# A two-helix minibinder on a COQ10 START domain protein

The starting design is a minibinder of 69 residues that lays two helices against its target, a coenzyme Q-binding protein COQ10 START domain-containing protein from Pentapetalae.

Target sequence: MEWQECKVKMMVEVPVALAYELYSDRESIPTWMSFISSVKILKDKPDLSRWTLKYKAFGQNLEYSWLAKNLQPLPNQKIHWISLEGLPNRGTVRFFPLGPSSCEVELTFAYEVPLLLIPFAAALQPLMQGLIKNSLEQFAEIAKSTKTT

Starting design: SEALSKKQEDVFALIIKLWAEHTRLIRRSAALATGEELPGEGKVTRQDVIDTYEFVVELMKELKRVAAQ

Computed backbone of the complex, before any changes:
Amino acid sequence: MEWQECKVKMMVEVPVALAYELYSDRESIPTWMSFISSVKILKDKPDLSRWTLKYKAFGQNLEYSWLAKNLQPLPNQKIHWISLEGLPNRGTVRFFPLGPSSCEVELTFAYEVPLLLIPFAAALQPLMQGLIKNSLEQFAEIAKSTKTT
Amino acid sequence: SEALSKKQEDVFALIIKLWAEHTRLIRRSAALATGEELPGEGKVTRQDVIDTYEFVVELMKELKRVAAQ
């Protein structure tokens, strides 16, 4: 088993509190993480959510979903979660104020590659890095547009 | 570009699905050999193992096709 980690940071042109608030809306995550089809918070268990990926192949919609648990956040500083099912994965988002209307957002996403799939890990690492970078760029755009509305 | 981002998302989803089905194949093969039941699946049959193996092969073919685009 080998853990792989992708870390990306991005300047976001909103106050740190707004960036934190926006990123705290877990069910909105697919709006900036487009490779995630949905995030649904479990009824009566607000720290649990079901994440779904979908892919169309073989004339049908294939999907993979897993359960994630949000850990205790640090207001305006950190949001983090771990997987409870499927491919072991975890994420951490850190928020650093830069000024009254700007902050740096750092996303760290890590996952475990089973030993038999290590040959695919070399292809997966740059893909995940790109997906994570794209997601932060989209988040920055969404946050900026929300501030101006 | 959006075309590259779509390819990246498809490859990612296929690798994750391949990982899940390959893990299922290993667990089903072991359960068949021992006669143990898997949680939520009951008694594993030889056909269950064959079906999973064939699906893994198809996922690998699809991954190669998408990656070659």
């Amino acid at each position: 088993m080998e853990w792989q980690e992708c870390k990306v940071k991005m300047m976001v042109e909103v106050p740190v509190a707004l960036a934190y608030e926006l990123y705290s809306d877990r069910e909105s995550i697919p709006t900036w993480m487009s490779f995630i089809s949905s995030v649904k918070i479990l009824k009566d268990k607000p720290d649990l959510s079901r994440w779904t990926l979908k892919y169309k192949a073989f004339g049908q919609n294939l999907e993979y979903s897993w359960l994630a648990k949000n850990l205790q956040p640090l207001p305006n500083q950190k949001i983090h979660w771990i997987s409870l099912e499927g491919l072991p994965n975890r994420g951490t988002v850190r928020f650093f104020p830069l000024g009254p209307s700007s902050c740096e957002v750092e996303l760290t996403f890590a996952y475990e590659v089973p030993l038999l799939l290590i040959p695919f890990a070399a292809a997966l690492q740059p893909l995940m890095q790109g997906l994570i970078k794209n997601s932060l760029e989209q988040f920055a755009e969404i946050a900026k547009s929300t501030k101006t509305t | 570009s959006e075309a590259l981002s779509k390819k990246q998302e498809d490859v990612f989803a296929l690798i994750i699905k391949l990982w899940a089905e390959h893990t299922r194949l290993i667990r089903r093969s072991a359960a068949l050999a021992t006669g143990e039941e898997l949680p939520g699946e009951g008694k594993v049959t030889r056909q269950d193992v064959i079906d999973t193996y064939e699906f893994v092969v198809e996922l690998m073919k699809e991954l190669k096709r998408v990656a070659a685009q």

Helix 1 supplies most of the interface. Its F12 sits among the target's F35, L53, L124, M128 and L131, while its W19 rests against G86, L87, P114 and L117. Helix 2 gathers F55, E58, L59 and E62 around target F58 and reaches target F120 through L63.

All structures and effects described here come from modelling, and none has been checked by experiment. Each mutant carries one mutation and is compared with the incumbent, the best design up to that point.

## The end of helix 2 and the start of helix 1

L63F lowers predicted affinity. The leucine, near the end of helix 2, lies against target F120. The mutant cannot be placed reliably on the target, so there are no new contacts to explain the loss, and the starting design remains the incumbent.

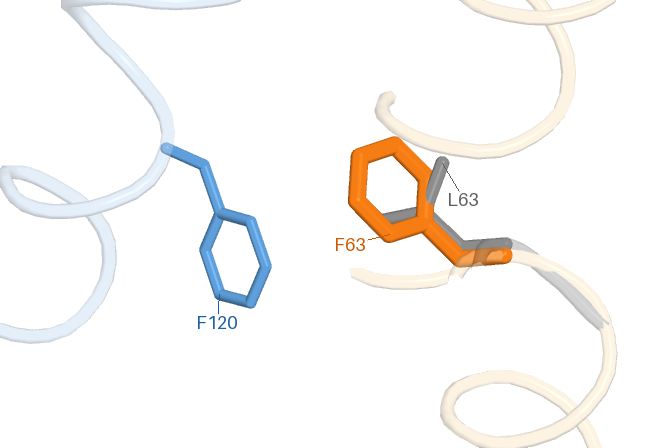
L63F is shown beside target F120, with the mutant laid onto the earlier pose, the old side chain gray, the new one orange and the target residue blue. Here and below, any dashes link polar atoms that lie close in one sampled model; the text follows the consensus of the predictions, so the two can differ.

S5K brings a large predicted gain. The serine, early in helix 1, has no steady partner, and the lysine only grazes target N134. Nearby, binder K7, Q8 and V11 pick up contacts with target L127, G130 and M128 respectively, although I16 loses target L87. The benefit may come from this stretch settling against the target helix more than from the lysine's own contact. S5K is carried forward.

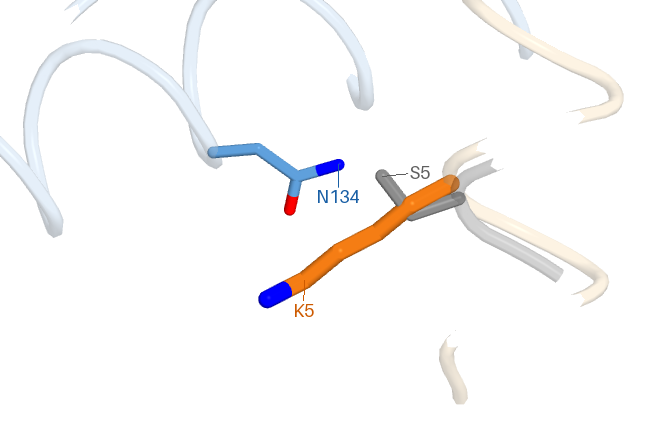
S5K is shown with target N134.

With K7E, the design is predicted to bind much more weakly. Lysine lies against target L127, probably using the hydrocarbon part of its side chain, whereas the shorter, negatively charged glutamate holds no steady contact. The pose shifts, and binder Q8 loses target G130 and L131 along with its hydrogen bond to N134. This suggests that K7, which is retained, helps seat the start of the helix.

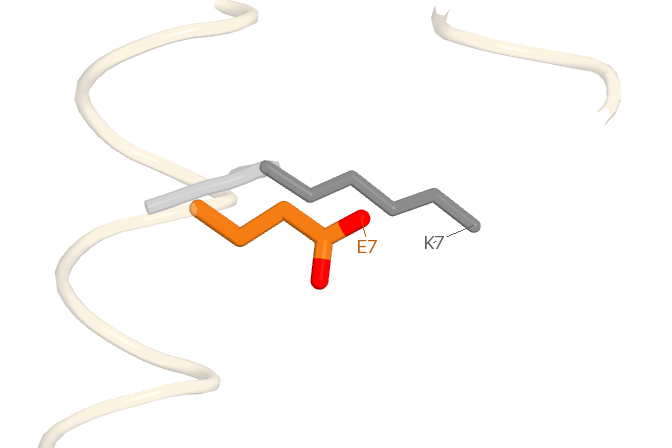
K7E is shown with the old binder laid onto the new pose and no target residue near enough to draw.

## The target's strands and the patch around F120

Predicted affinity is higher with K17I. The lysine only brushes target E63, but isoleucine packs against L53, Y55, L62 and Y64 on the target's strands. A branched hydrocarbon plausibly suits these leucines and aromatic rings better than a charged group does. Binder A13 and I16 also gain contact with target L53, while I15 gives up target L117 and I16 trades target Y64 for L87. The incumbent now carries S5K and K17I.

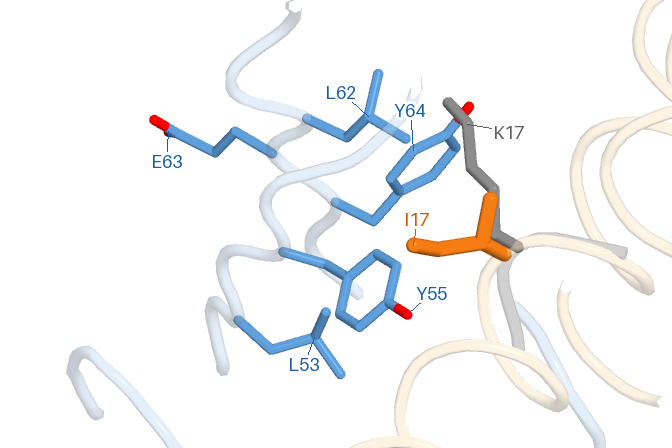
K17I is shown with target L53, Y55, L62, E63 and Y64.

L14Y produces a large predicted loss. Leucine rests on target Y55, while the tyrosine makes only glancing contact with A57. The binder shifts, separating its K7 from target L127 and breaking the hydrogen bond from its Q8 to target N134. The larger ring may not fit where leucine does, and L14 stays.

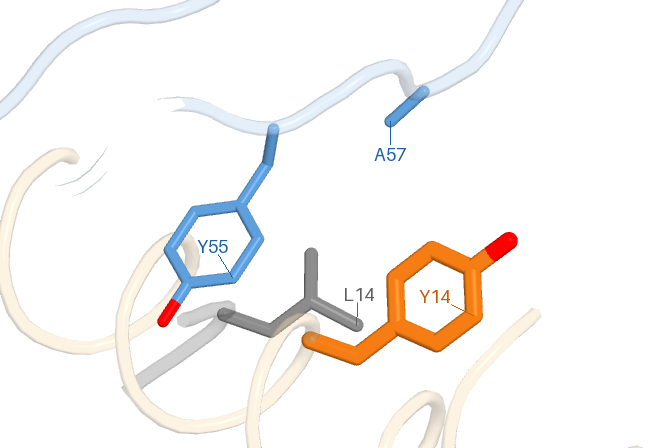
L14Y is shown with target Y55 and A57.

L63F, now made alongside S5K and K17I, is predicted to be helpful. In this incumbent the leucine touches target L117, and phenylalanine extends across L117, F120 and L124, a hydrophobic patch that seems to suit a broad ring. Binder F12 gains target W66 and I15 gains target L87 and Y111, though the E9 hydrogen bond to target S34 and the I17 contact with target L62 disappear. L63F joins the incumbent. The same mutation gives a predicted loss in the starting design, so its effect depends on the surrounding sequence, but these mutants cannot show whether S5K, K17I or both make the difference.

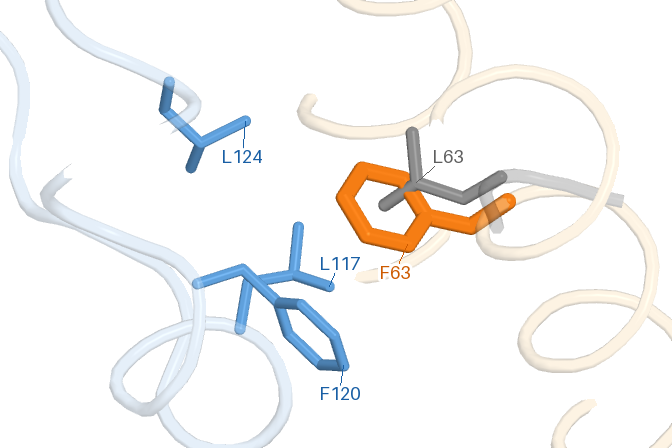
L63F is shown with target L117, F120 and L124.

## The target's loops and the short helix at L116

W19H leaves predicted affinity about the same. Histidine touches the same target loop residues as tryptophan: G86, L87, P88 and P114. A smaller ring appears sufficient for this surface, but it offers no clear advantage, and the incumbent keeps W19.

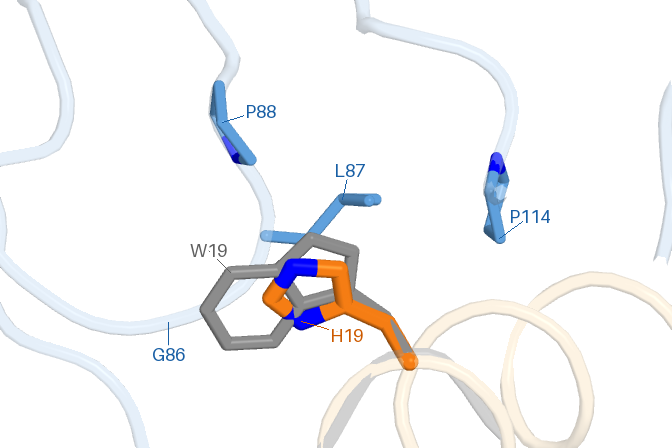
W19H is shown with target G86, L87, P88 and P114.

The M60R mutant is predicted to bind far more weakly. Methionine reaches from helix 2 to target L116 and L117, whereas arginine finds no lasting partner. Two leucines offer nothing to balance a charge, which is a likely reason. Contacts also change some distance away, with binder K7 leaving target L127 and Q8 leaving target G130 and L131. M60 is kept.

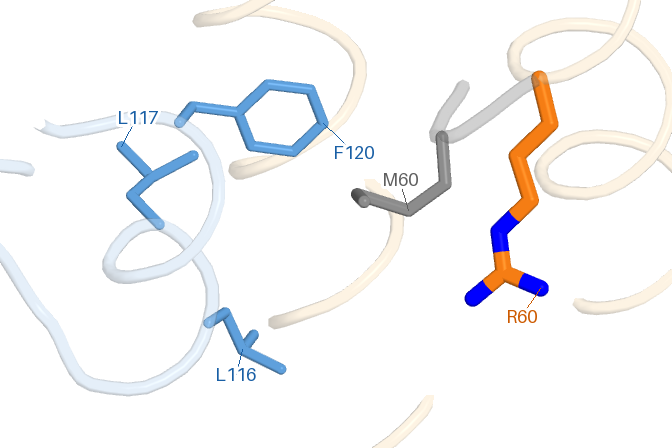
M60R is shown with target L116, L117 and F120.

E58D is predicted to be harmless. Both glutamate and aspartate lie against the target's F58, so shortening the side chain by one carbon preserves the contact as well as the charge. The incumbent is unchanged.

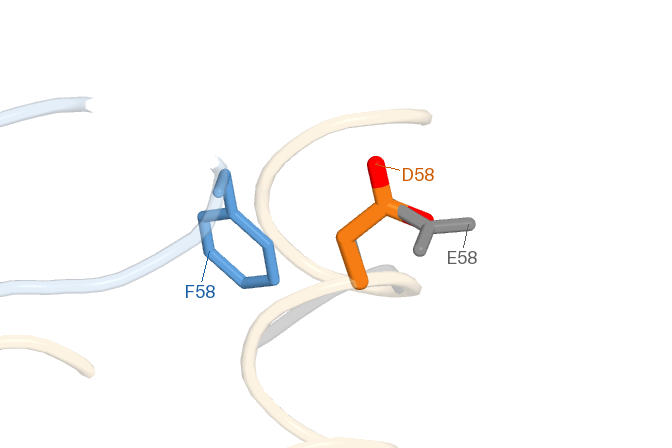
The binder mutation E58D is shown with target F58.

## Along the length of helix 1

K5H makes little difference to predicted affinity. Histidine packs against target N134 and forms a hydrogen bond with it, where lysine makes only light contact, and binder E9 regains its hydrogen bond to target S34. Extra hydrogen bonds need not help, perhaps because exposed polar groups must give up water to form them. Either of these longer side chains seems to serve better than the original serine, and K5 stays.

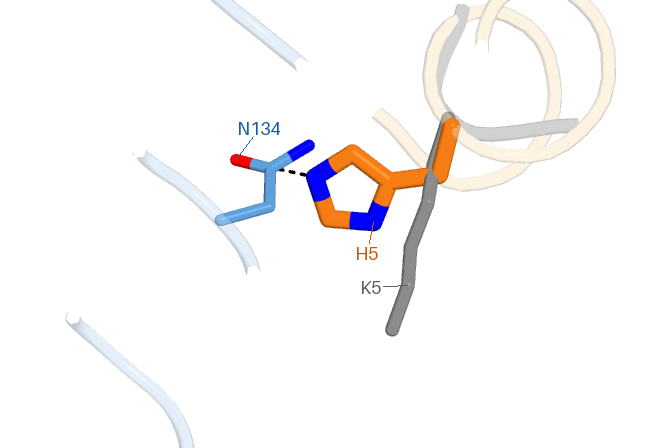
K5H is shown with target N134.

When L14Y is made in the incumbent containing F63, predicted affinity is again much lower. This time the tyrosine exchanges leucine's contact with target Y55 for one with F58. The pose moves, and binder K7 and Q8 both come away from target L127. The new aromatic contact apparently cannot make up for that displacement, so the mutation is dropped.

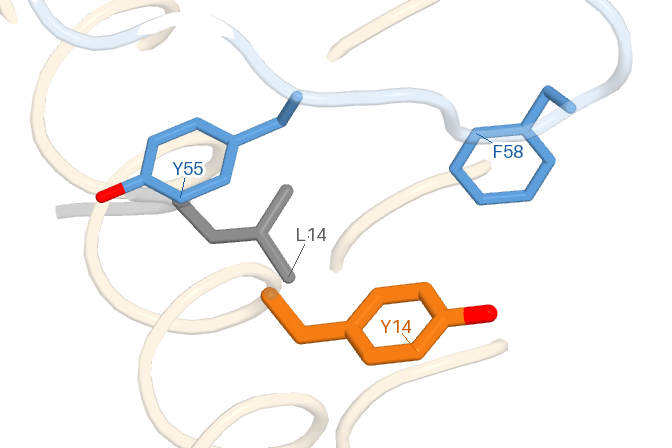
L14Y is shown with target Y55 and F58.

H22L is predicted to be very harmful. Histidine lies against target L115 and L116, while leucine keeps only a faint contact with L116. Binder K7 and Q8 also lose contacts on the target helix bearing L127. Although the partners of H22 are hydrophobic, the shape of its flat ring may matter more than added hydrophobicity. The histidine remains.

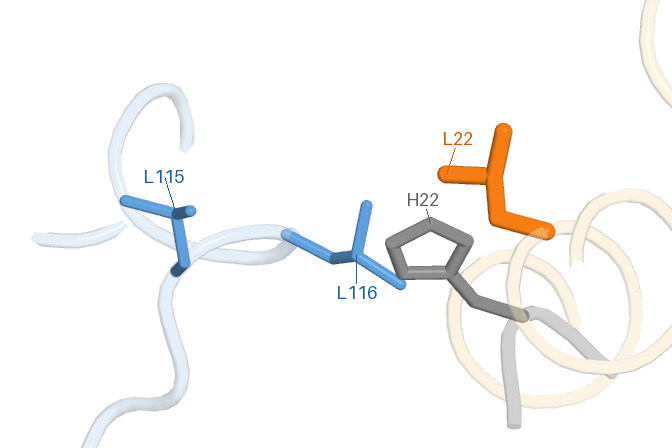
H22L is shown with target L115 and L116.

Predicted affinity is essentially unchanged by A30E. Neither alanine nor glutamate makes steady contact with the target from this position late in helix 1, which fits the neutral result. The incumbent keeps A30.

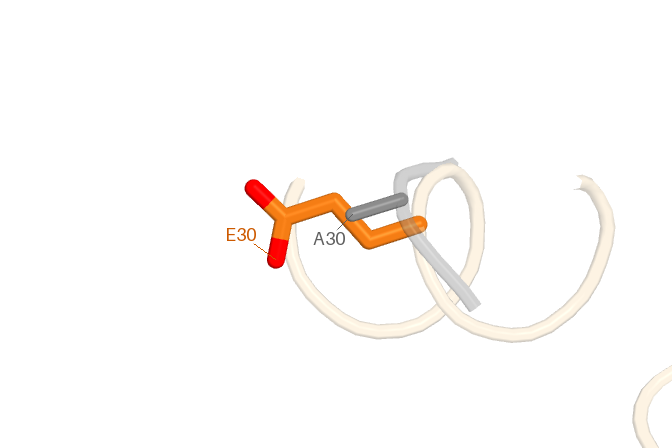
A30E is shown with no target residue close enough to draw.

## Around target Y55 and F58

F55W gives neither a clear predicted gain nor a loss. Tryptophan covers target F58 and L62 as phenylalanine does, while binder L59 loses its contact with F58. The larger ring finds no additional steady partner and is not adopted.

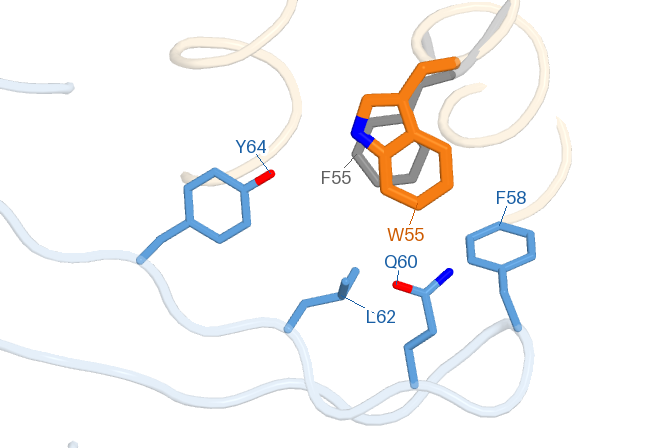
F55W is shown with target F58, Q60, L62 and Y64.

The F55L mutant is predicted to bind about as tightly as the incumbent. Leucine keeps target F58 but lets go of L62. Elsewhere, binder E9 gains a hydrogen bond to target S34, and F12 loses target W66. The position seems to accept hydrophobic side chains of quite different sizes, and F55 stays.

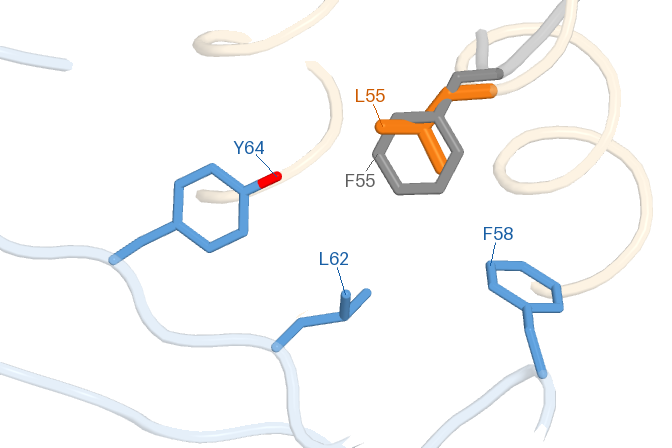
F55L is shown with target F58, L62 and Y64.

L14S lowers predicted affinity sharply. The small, polar serine loses the contact with target Y55 and forms no steady replacement. As with tyrosine, the pose shifts and binder K7 and Q8 lose contacts on the target helix. Since both a larger and a smaller side chain fare badly, leucine probably supplies a useful combination of size and hydrophobicity, and it is retained.

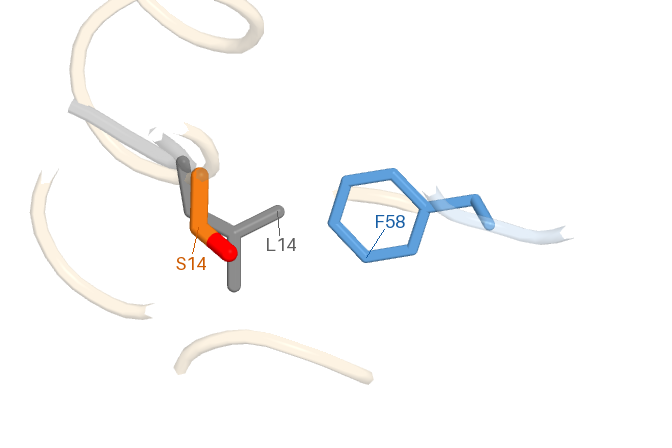
L14S is shown with target F58, with the old binder laid onto the new pose.

## The interface as a whole

The best design overall carries S5K, K17I and L63F. It is predicted to bind far more tightly than the starting design, and its interface is modelled with confidence.

Final design: SEALKKKQEDVFALIIILWAEHTRLIRRSAALATGEELPGEGKVTRQDVIDTYEFVVELMKEFKRVAAQ

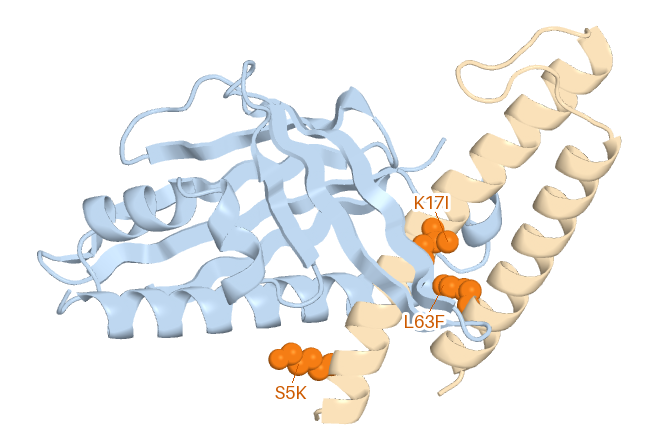
The final complex is shown with the target pale blue, the binder pale orange and the side chains that differ from the start as orange spheres.

The predictions favor a binder with a hydrophobic face whose side chains match the target in shape. F12, I15 and I16 form the centre of that face in the model, and Q8, E21 and E62 make hydrogen bonds to target N134, Y64 and Y55 respectively, although no mutant tests these positions directly.

Against the target's strands, the predictions favor leucine at binder position 14 and a hydrophobic residue such as isoleucine at 17. Along the target's stretch from L115 to L124, they favor histidine at 22, methionine at 60 and, with K5 and I17 present, phenylalanine at 63. At the start of helix 1, they favor lysine or histidine at 5 and lysine at 7. There is more freedom at 19, 30, 55 and 58, where the alternatives tried leave predicted affinity about level.

The changes to avoid are glutamate at 7, tyrosine or serine at 14, leucine at 22 and arginine at 60. Each pairs a large predicted loss with lost contacts between the start of helix 1 and the target helix running through L127 and N134, so that region is worth checking even after a distant mutation.